# Editing a minibinder against a PriB/PriC domain protein

The target was the primosomal replication protein PriB/PriC domain protein from Enterobacterales.

Target sequence: MTREELEQRRQAYLEAERAVLMGKSISINGQEMTMESLSVIRKGLEDIDAQLRAKTRPRSLHSVARF

Starting binder: SNVDIDALLADLEAGGVGLVDPNEEEDARRMHINVKGMSKSEKQMLLDNIVMTHKAIKSMRGLIKKGLADKYMKKIYRFNRKMFKAQARAYKRA

Predicted structure:
């Protein structure tokens, strides 16, 4: 998958996250479904970010996010 | 600022990509949004969210049609369809 295709996918996830978070602010019932959706979005974003990092730094030892 | 919600609903129904959850309508009903006493600004926030949710659905639908969606995006697409329907129903009651 190309960098551009990964970035298109990433943008769609960010739009979806914003929509879910805004919906939460207006007191949507079914908070468990909202949190499940955010968890799935974040798993997708982590996968995309890993693929983008591999394209940017293919030979480096991976850095560890501590914060 | 009268967004045509029925046009957005028609786009949602016309744009199916074969990923409709069989429980979509029931799940959307369970996402009941309480609109009693909703202020003008709260109603505007709901309308803004409806538009944003629809935009997210269109973006994901485009990637699904191109075969560029992963399994996570397909799950989020189905959830956003349910959320949109719940929001649109709530706005009409407000």
């Amino acid at each position: 998958m190309t960098r551009e295709e990964l970035e298109q996918r990433r943008q769609a996830y960010l739009e979806a996250e914003r929509a879910v978070l805004m919906g939460k602010s207006i007191s949507i019932n079914g908070q468990e479904m909202t949190m499940e959706s955010l968890s799935v979005i974040r798993k997708g974003l982590e996968d995309i970010d890993a693929q983008l990092r591999a394209k940017t730094r293919p030979r480096s030892l991976h850095s560890v996010a501590r914060f | 600022s009268n967004v045509d919600i029925d046009a957005l609903l028609a786009d949602l129904e016309a744009g199916g990509v074969g990923l409709v959850d069989p429980n979509e309508e029931e799940d959307a009903r369970r996402m009941h949004i309480n609109v009693k006493g909703m202020s003008k600004s709260e109603k505007q926030m709901l309308l803004d969210n409806i538009v944003m949710t629809h935009k997210a659905i269109k973006s994901m639908r485009g990637l699904i049609k191109k075969g560029l969606a992963d399994k996570y995006m397909k799950k989020i697409y189905r959830f956003n369809r349910k959320m949109f329907k719940a929001q649109a129903r709530a706005y009409k009651r407000a």

Nothing was measured in the laboratory: all structures and effects on binding were computed.

## Round 1: M83I

The M83I variant was predicted to bind on par with its parent, the starting design, and was not kept. Binder M83, in helix 4, had rested on target A19 and V20, whereas isoleucine only grazed target N29. Binder F79 also lost target V20, so this packing appeared dispensable.

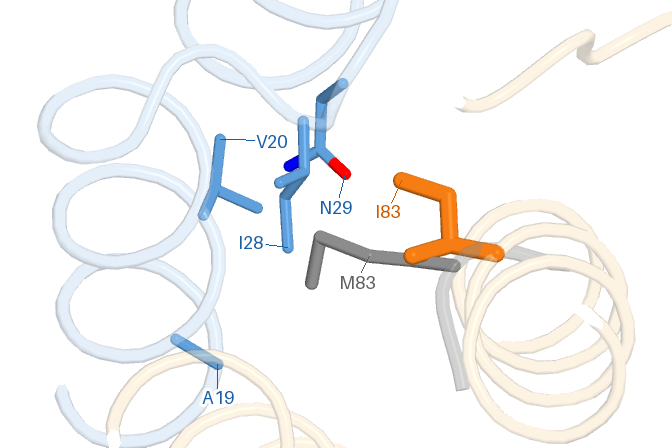
M83I beside target A19, V20, I28 and N29, with the old side chain gray, the new one orange and target residues blue. The close-ups each come from a single predicted structure, whose polar contacts are dashed; only those that persist from model to model count as bonds in the text.

## Round 2: M52D/D70Y/Q87I

Applied to the parent, M52D/D70Y/Q87I strongly disfavored predicted binding. Binder M52 had covered target R18, A19 and M22, while binder D70 formed a salt bridge with target R9 and a hydrogen bond with Y13. Binder Q87 was peripheral. The variant could not be placed reliably, but charging a packing site and removing the salt bridge were both plausible costs.

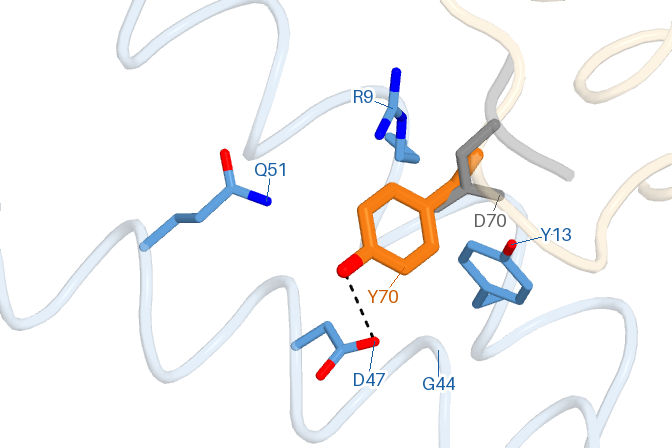
D70Y with target R9, Y13 and D47.

## Round 3: L63S/M73L

The prediction classed L63S/M73L as affinity-reducing. Binder L63 had lain against target Q8, and binder M73 against target R9 and Y13. No dependable structure emerged. Serine may have offered too little surface, or branched leucine may have fitted less well than flexible methionine.

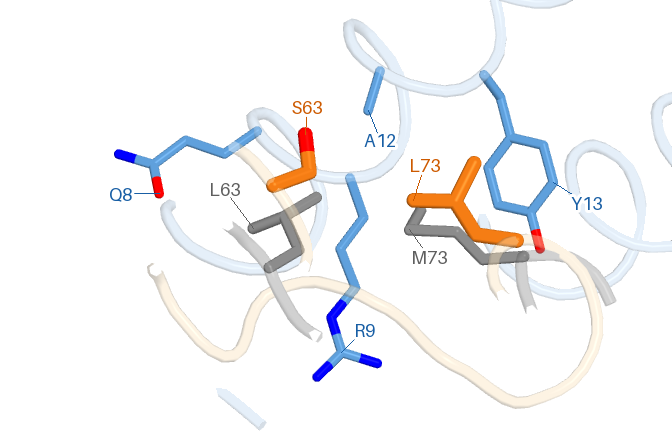
L63S and M73L with target Q8, R9, A12 and Y13.

## Round 4: M31S/A56F/M83I

The M31S/A56F/M83I variant was expected to bind far more weakly than the parent, and its position on the target was uncertain. M83I alone had been neutral, and binder M31 had no steady contact. Suspicion therefore fell on A56F, which put a large ring where a methyl group had nestled against target E15 and A16.

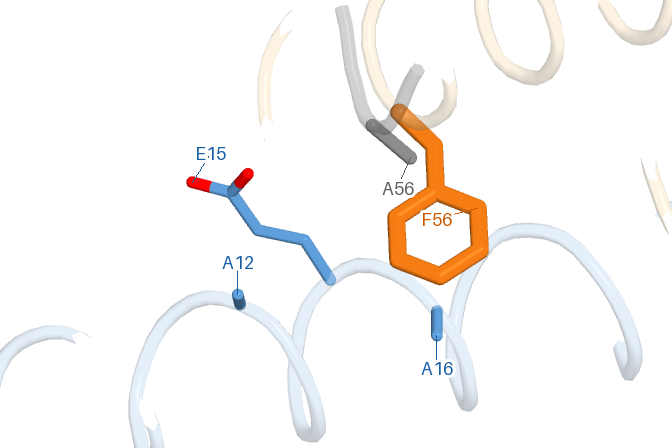
A56F with target A12, E15 and A16.

## Round 5: K75W

K75W favored predicted binding, and the variant became the parent. Lysine in binder helix 4 had touched only target V40, whereas tryptophan spread across E36, S37 and V40. The broad indole probably buried more of the target helix, outweighing the loss of packing between binder D70 and target R9.

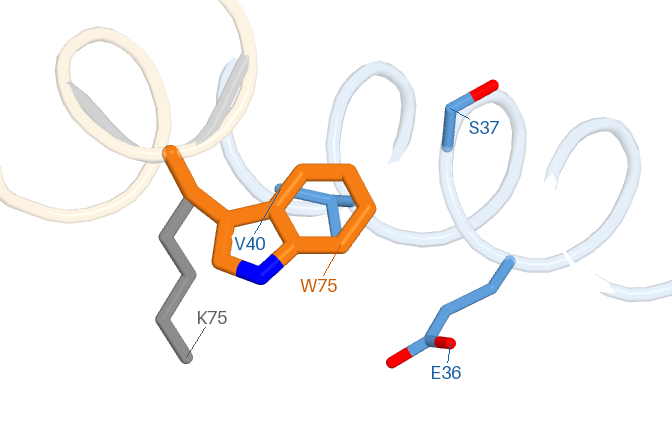
K75W with target E36, S37 and V40.

## Round 6: M45F/L63A/K66H

M45F/L63A/K66H was computed to be strongly affinity-reducing. Binder F45 added target M22 and S25 to the contact methionine had made with I26. However, binder A63 lost target Q8 and R9, binder H66 made no steady contact, and binder N49 lost its hydrogen bond to the target G23 backbone. Wider packing at one site apparently could not offset these losses.

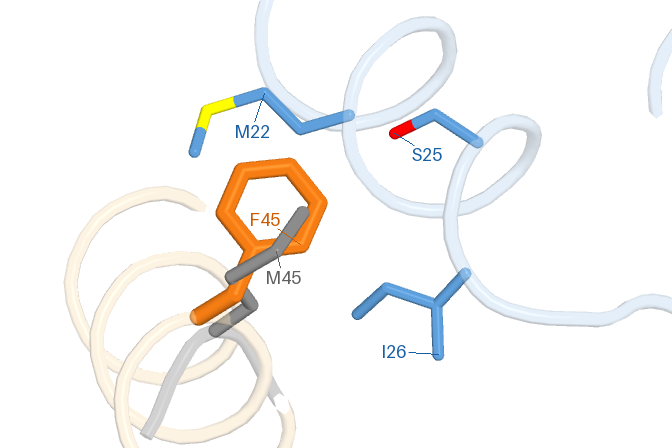
M45F with target M22, S25 and I26.

## Round 7: L63Y

The L63Y variant was predicted to bind much more weakly than the parent. Leucine in binder helix 3 had fitted against target Q8 and R9, and with tyrosine no reliable arrangement was found. This single edit suggested that the site had little room for a long, rigid ring.

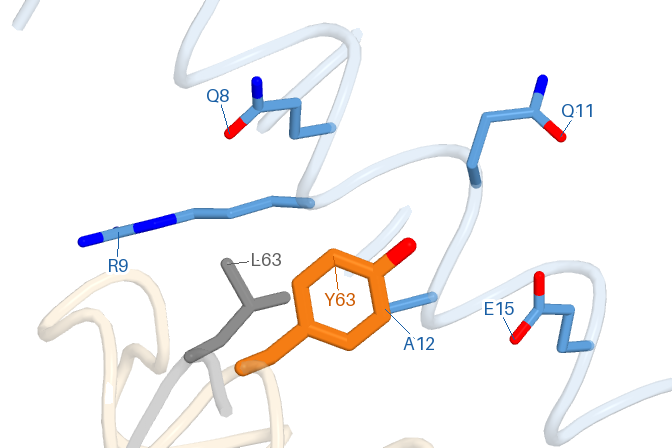
L63Y with target Q8, R9 and A12.

## Round 8: D11E/W75Y

Applied to the parent, D11E/W75Y disfavored modelled binding. Binder position 11 had no steady contact in either form, and binder Y75 still met target E36, S37 and V40. The smaller ring may have covered them less fully, although the contacts alone did not explain the decline.

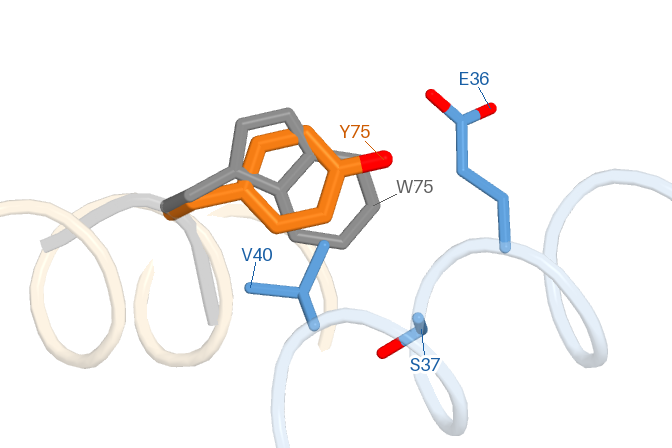
W75Y with target E36, S37 and V40.

## Round 9: L68Y/F79Y

The prediction marked L68Y/F79Y as affinity-reducing. In the binder loop, Y68 kept leucine's contacts with target E5 and R9, adding packing against M1 and R9 and a hydrogen bond to E5. Binder Y79 retained target V20, M33 and S37. The richer contacts left the result unexplained, though stripping water from the new hydroxyls may have been costly.

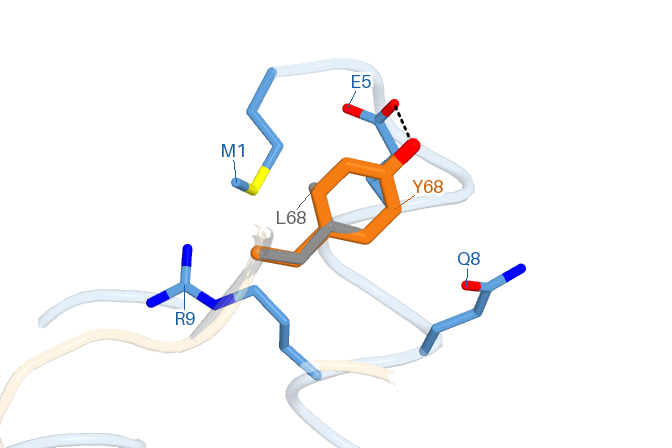
L68Y with target M1, E5 and R9.

## Round 10: K55S/L68K

The K55S/L68K variant was expected to bind more weakly than the parent. Binder S55 formed a hydrogen bond with target E15, which lysine had only brushed, and binder K68 added a salt bridge to target E5. Such polar pairs compete with water and may have gained little. Meanwhile, binder I76 lost target S37 and picked up Y13.

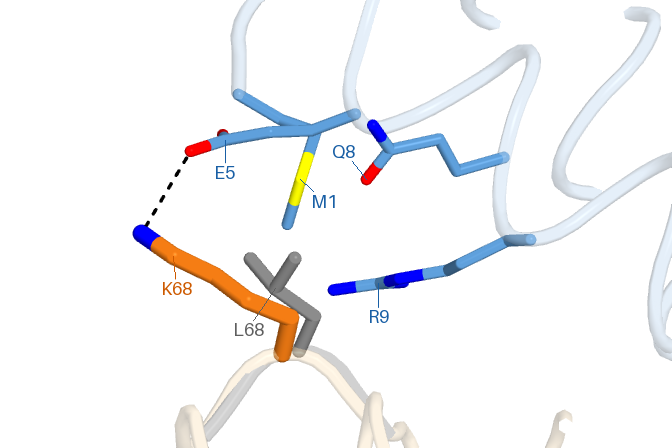
L68K with target E5, Q8 and R9.

## Round 11: M60L/L63E

M60L/L63E strongly disfavored computed binding relative to the parent. Binder position 60 shifted from target A16 to A12, and binder E63 lost target Q8, lying against R9 without a salt bridge. Farther off, a hydrogen bond from binder N49 moved from target G23 to M22, suggesting that helix 3 had shifted. Neither edit could be blamed alone.

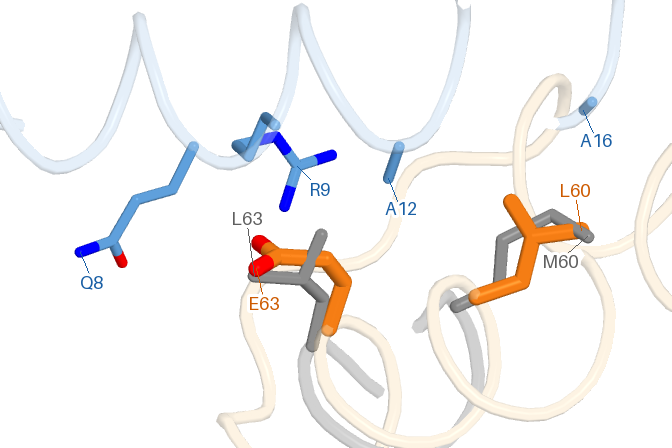
M60L and L63E with target Q8, R9, A12 and A16.

## Round 12: H32R/I76N

H32R/I76N was modelled as sharply affinity-reducing. Binder I76 had sat against target S37, V40 and I41; asparagine formed a hydrogen bond with S37 and kept I41 but lost V40. Binder R32 exchanged packing on target N29 for a backbone hydrogen bond. A polar amide in a largely hydrophobic patch seemed the likelier liability.

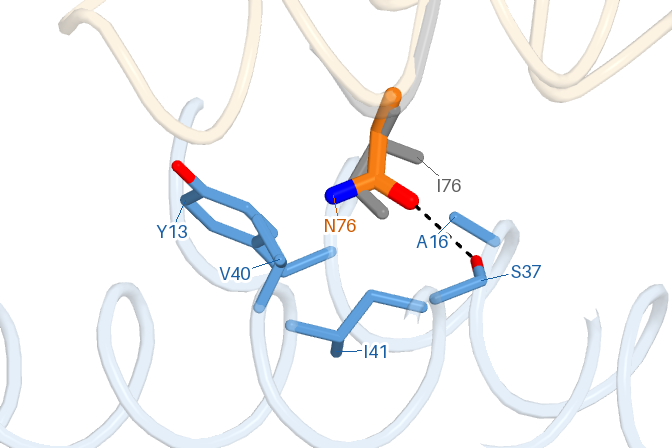
I76N with target S37, V40 and I41.

## Round 13: R30E/N34K/I76V

The R30E/N34K/I76V variant was predicted to bind more strongly than the parent and replaced it. Binder V76 gave up target S37 but preserved hydrophobic contact with V40 and I41. Binder E30 only skimmed target M33, and binder K34 had no steady partner. Elsewhere, binder K55 gained packing on target E15, and binder D70 on target R9 and Y13. The interface may have settled more closely, but no edit was isolated.

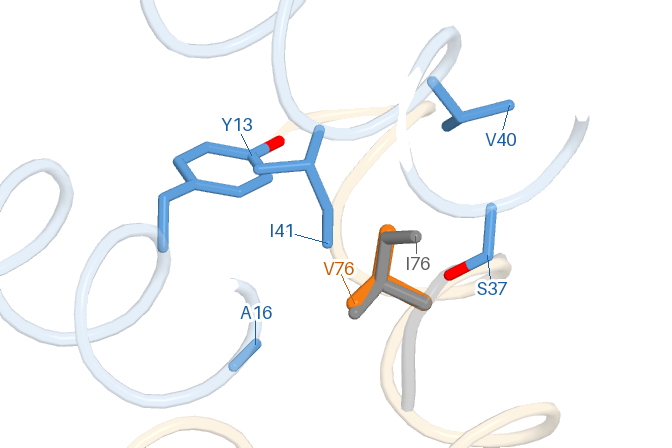
I76V with target S37, V40 and I41.

## Round 14: H32N/N80L

Applied to the new parent, H32N/N80L favored predicted binding, and both edits were carried forward. Before and after, binder position 32 only brushed target S27 and I28, as position 80 did target A16 and V20. Binder M60 moved from target A16 to A12 and Y13. Leucine may have suited its nonpolar surroundings, but the contacts gave no clear explanation.

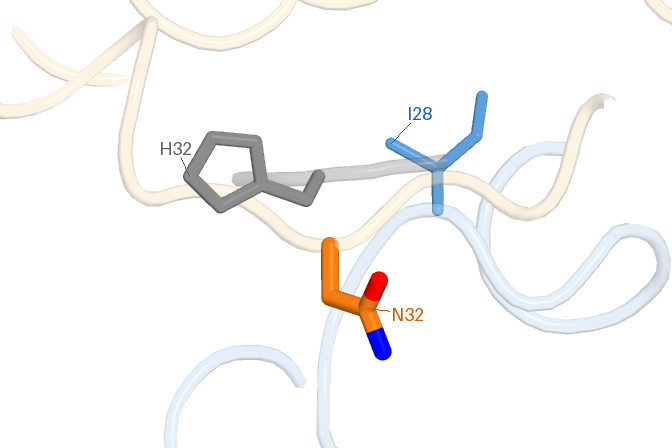
H32N with target I28.

## Round 15: L46K/F79L/M83N

L46K/F79L/M83N was computed to be affinity-reducing. Binder K46 scarcely reached target I26 and I28, where leucine had packed, and binder N83 left target A19 and V20. Binder L79 kept target S37 and added M33 and E36. Because M83I had shed the same contacts as M83N harmlessly, the cost may have come from the added polarity or the loss at binder position 46.

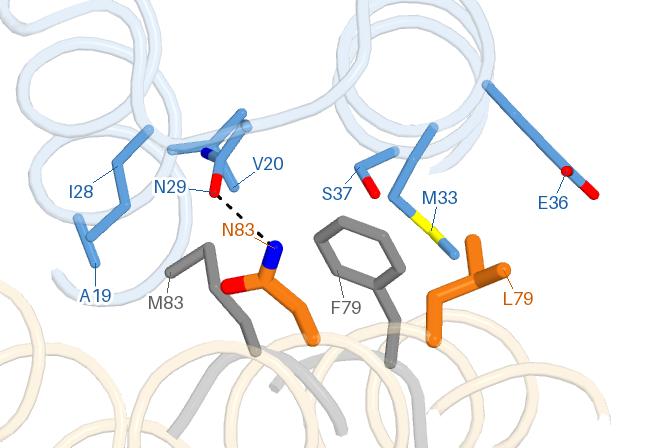
F79L and M83N with target A19, V20, M33, E36 and S37.

## Round 16: T53S/D70V/F79V

The T53S/D70V/F79V variant was expected to bind far more weakly than the parent. Binder V70 lost the salt bridge to target R9 and the hydrogen bond to Y13, which probably outweighed any relief of repulsion from target D47. Binder position 53 stayed marginal, but position 79 traded target S37 for M33 and may have shared the blame.

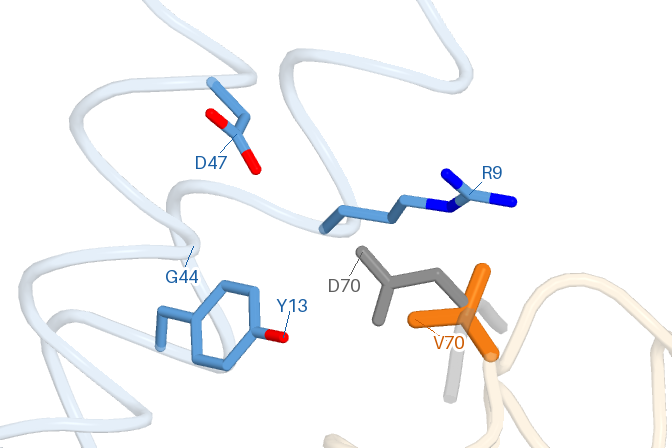
D70V with target R9, Y13 and D47.

## Round 17: K55F/L63E/Q87V

K55F/L63E/Q87V was binding-neutral in the prediction, so the parent stayed. Binder E63 preserved packing against target Q8 and R9 and formed a salt bridge with R9, a fuller engagement than in round 11. Binder F55, like lysine, hardly met target E15, and binder position 87 switched from target I28 to I26. Glutamate thus seemed tolerable in some settings.

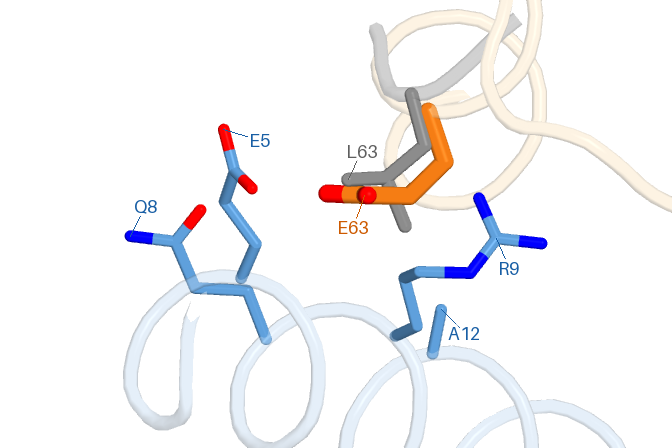
L63E with target Q8 and R9.

## The final design and the target's preferences

The best design came from round 14 and carried R30E/H32N/N34K/K75W/I76V/N80L. It had a confidently modelled interface and was predicted to bind far better than the start.

Final binder: SNVDIDALLADLEAGGVGLVDPNEEEDAREMNIKVKGMSKSEKQMLLDNIVMTHKAIKSMRGLIKKGLADKYMKWVYRFLRKMFKAQARAYKRA

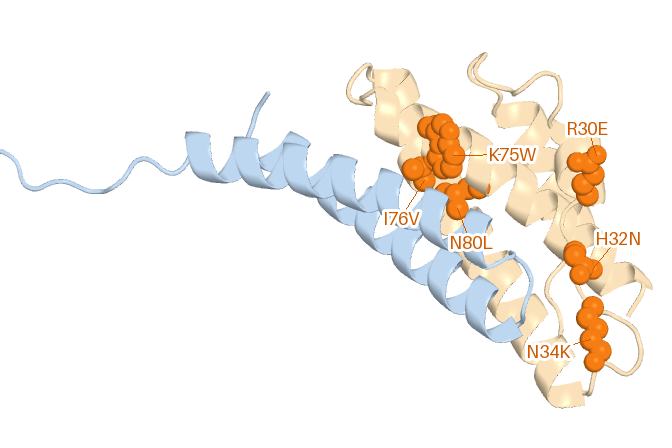
The final complex, with the target pale blue, the binder pale orange and the side chains that differ from the start as orange spheres.

The predictions favored an interface carried by binder helices 3 and 4 and the loop between them. In helix 4, they preferred tryptophan at 75 across target E36, S37 and V40, the only gain traced to one edit, and a compact hydrophobic residue at 76 against target V40 and I41. Binder Y72 and M73 both lay against target Y13.

In helix 3, the favored designs kept nonpolar residues at 45 and 46 against target I26, methionines at 52 and 60, a small residue at 56, and a medium-sized one at 63 that reached target Q8 and R9. Binder N49 and S59 supplied hydrogen bonds but were never varied. In the loop, these designs kept leucine at 68 and aspartate at 70, the latter paired with target R9 and Y13.

The predictions disfavored tyrosine at binder position 63. Less certainly, since the edits came in groups, they also disfavored bulk at 56, very small residues at 63, polar residues at 46, 52 or 76, and removal of D70. Extra hydrogen bonds or salt bridges did not by themselves ensure stronger predicted binding.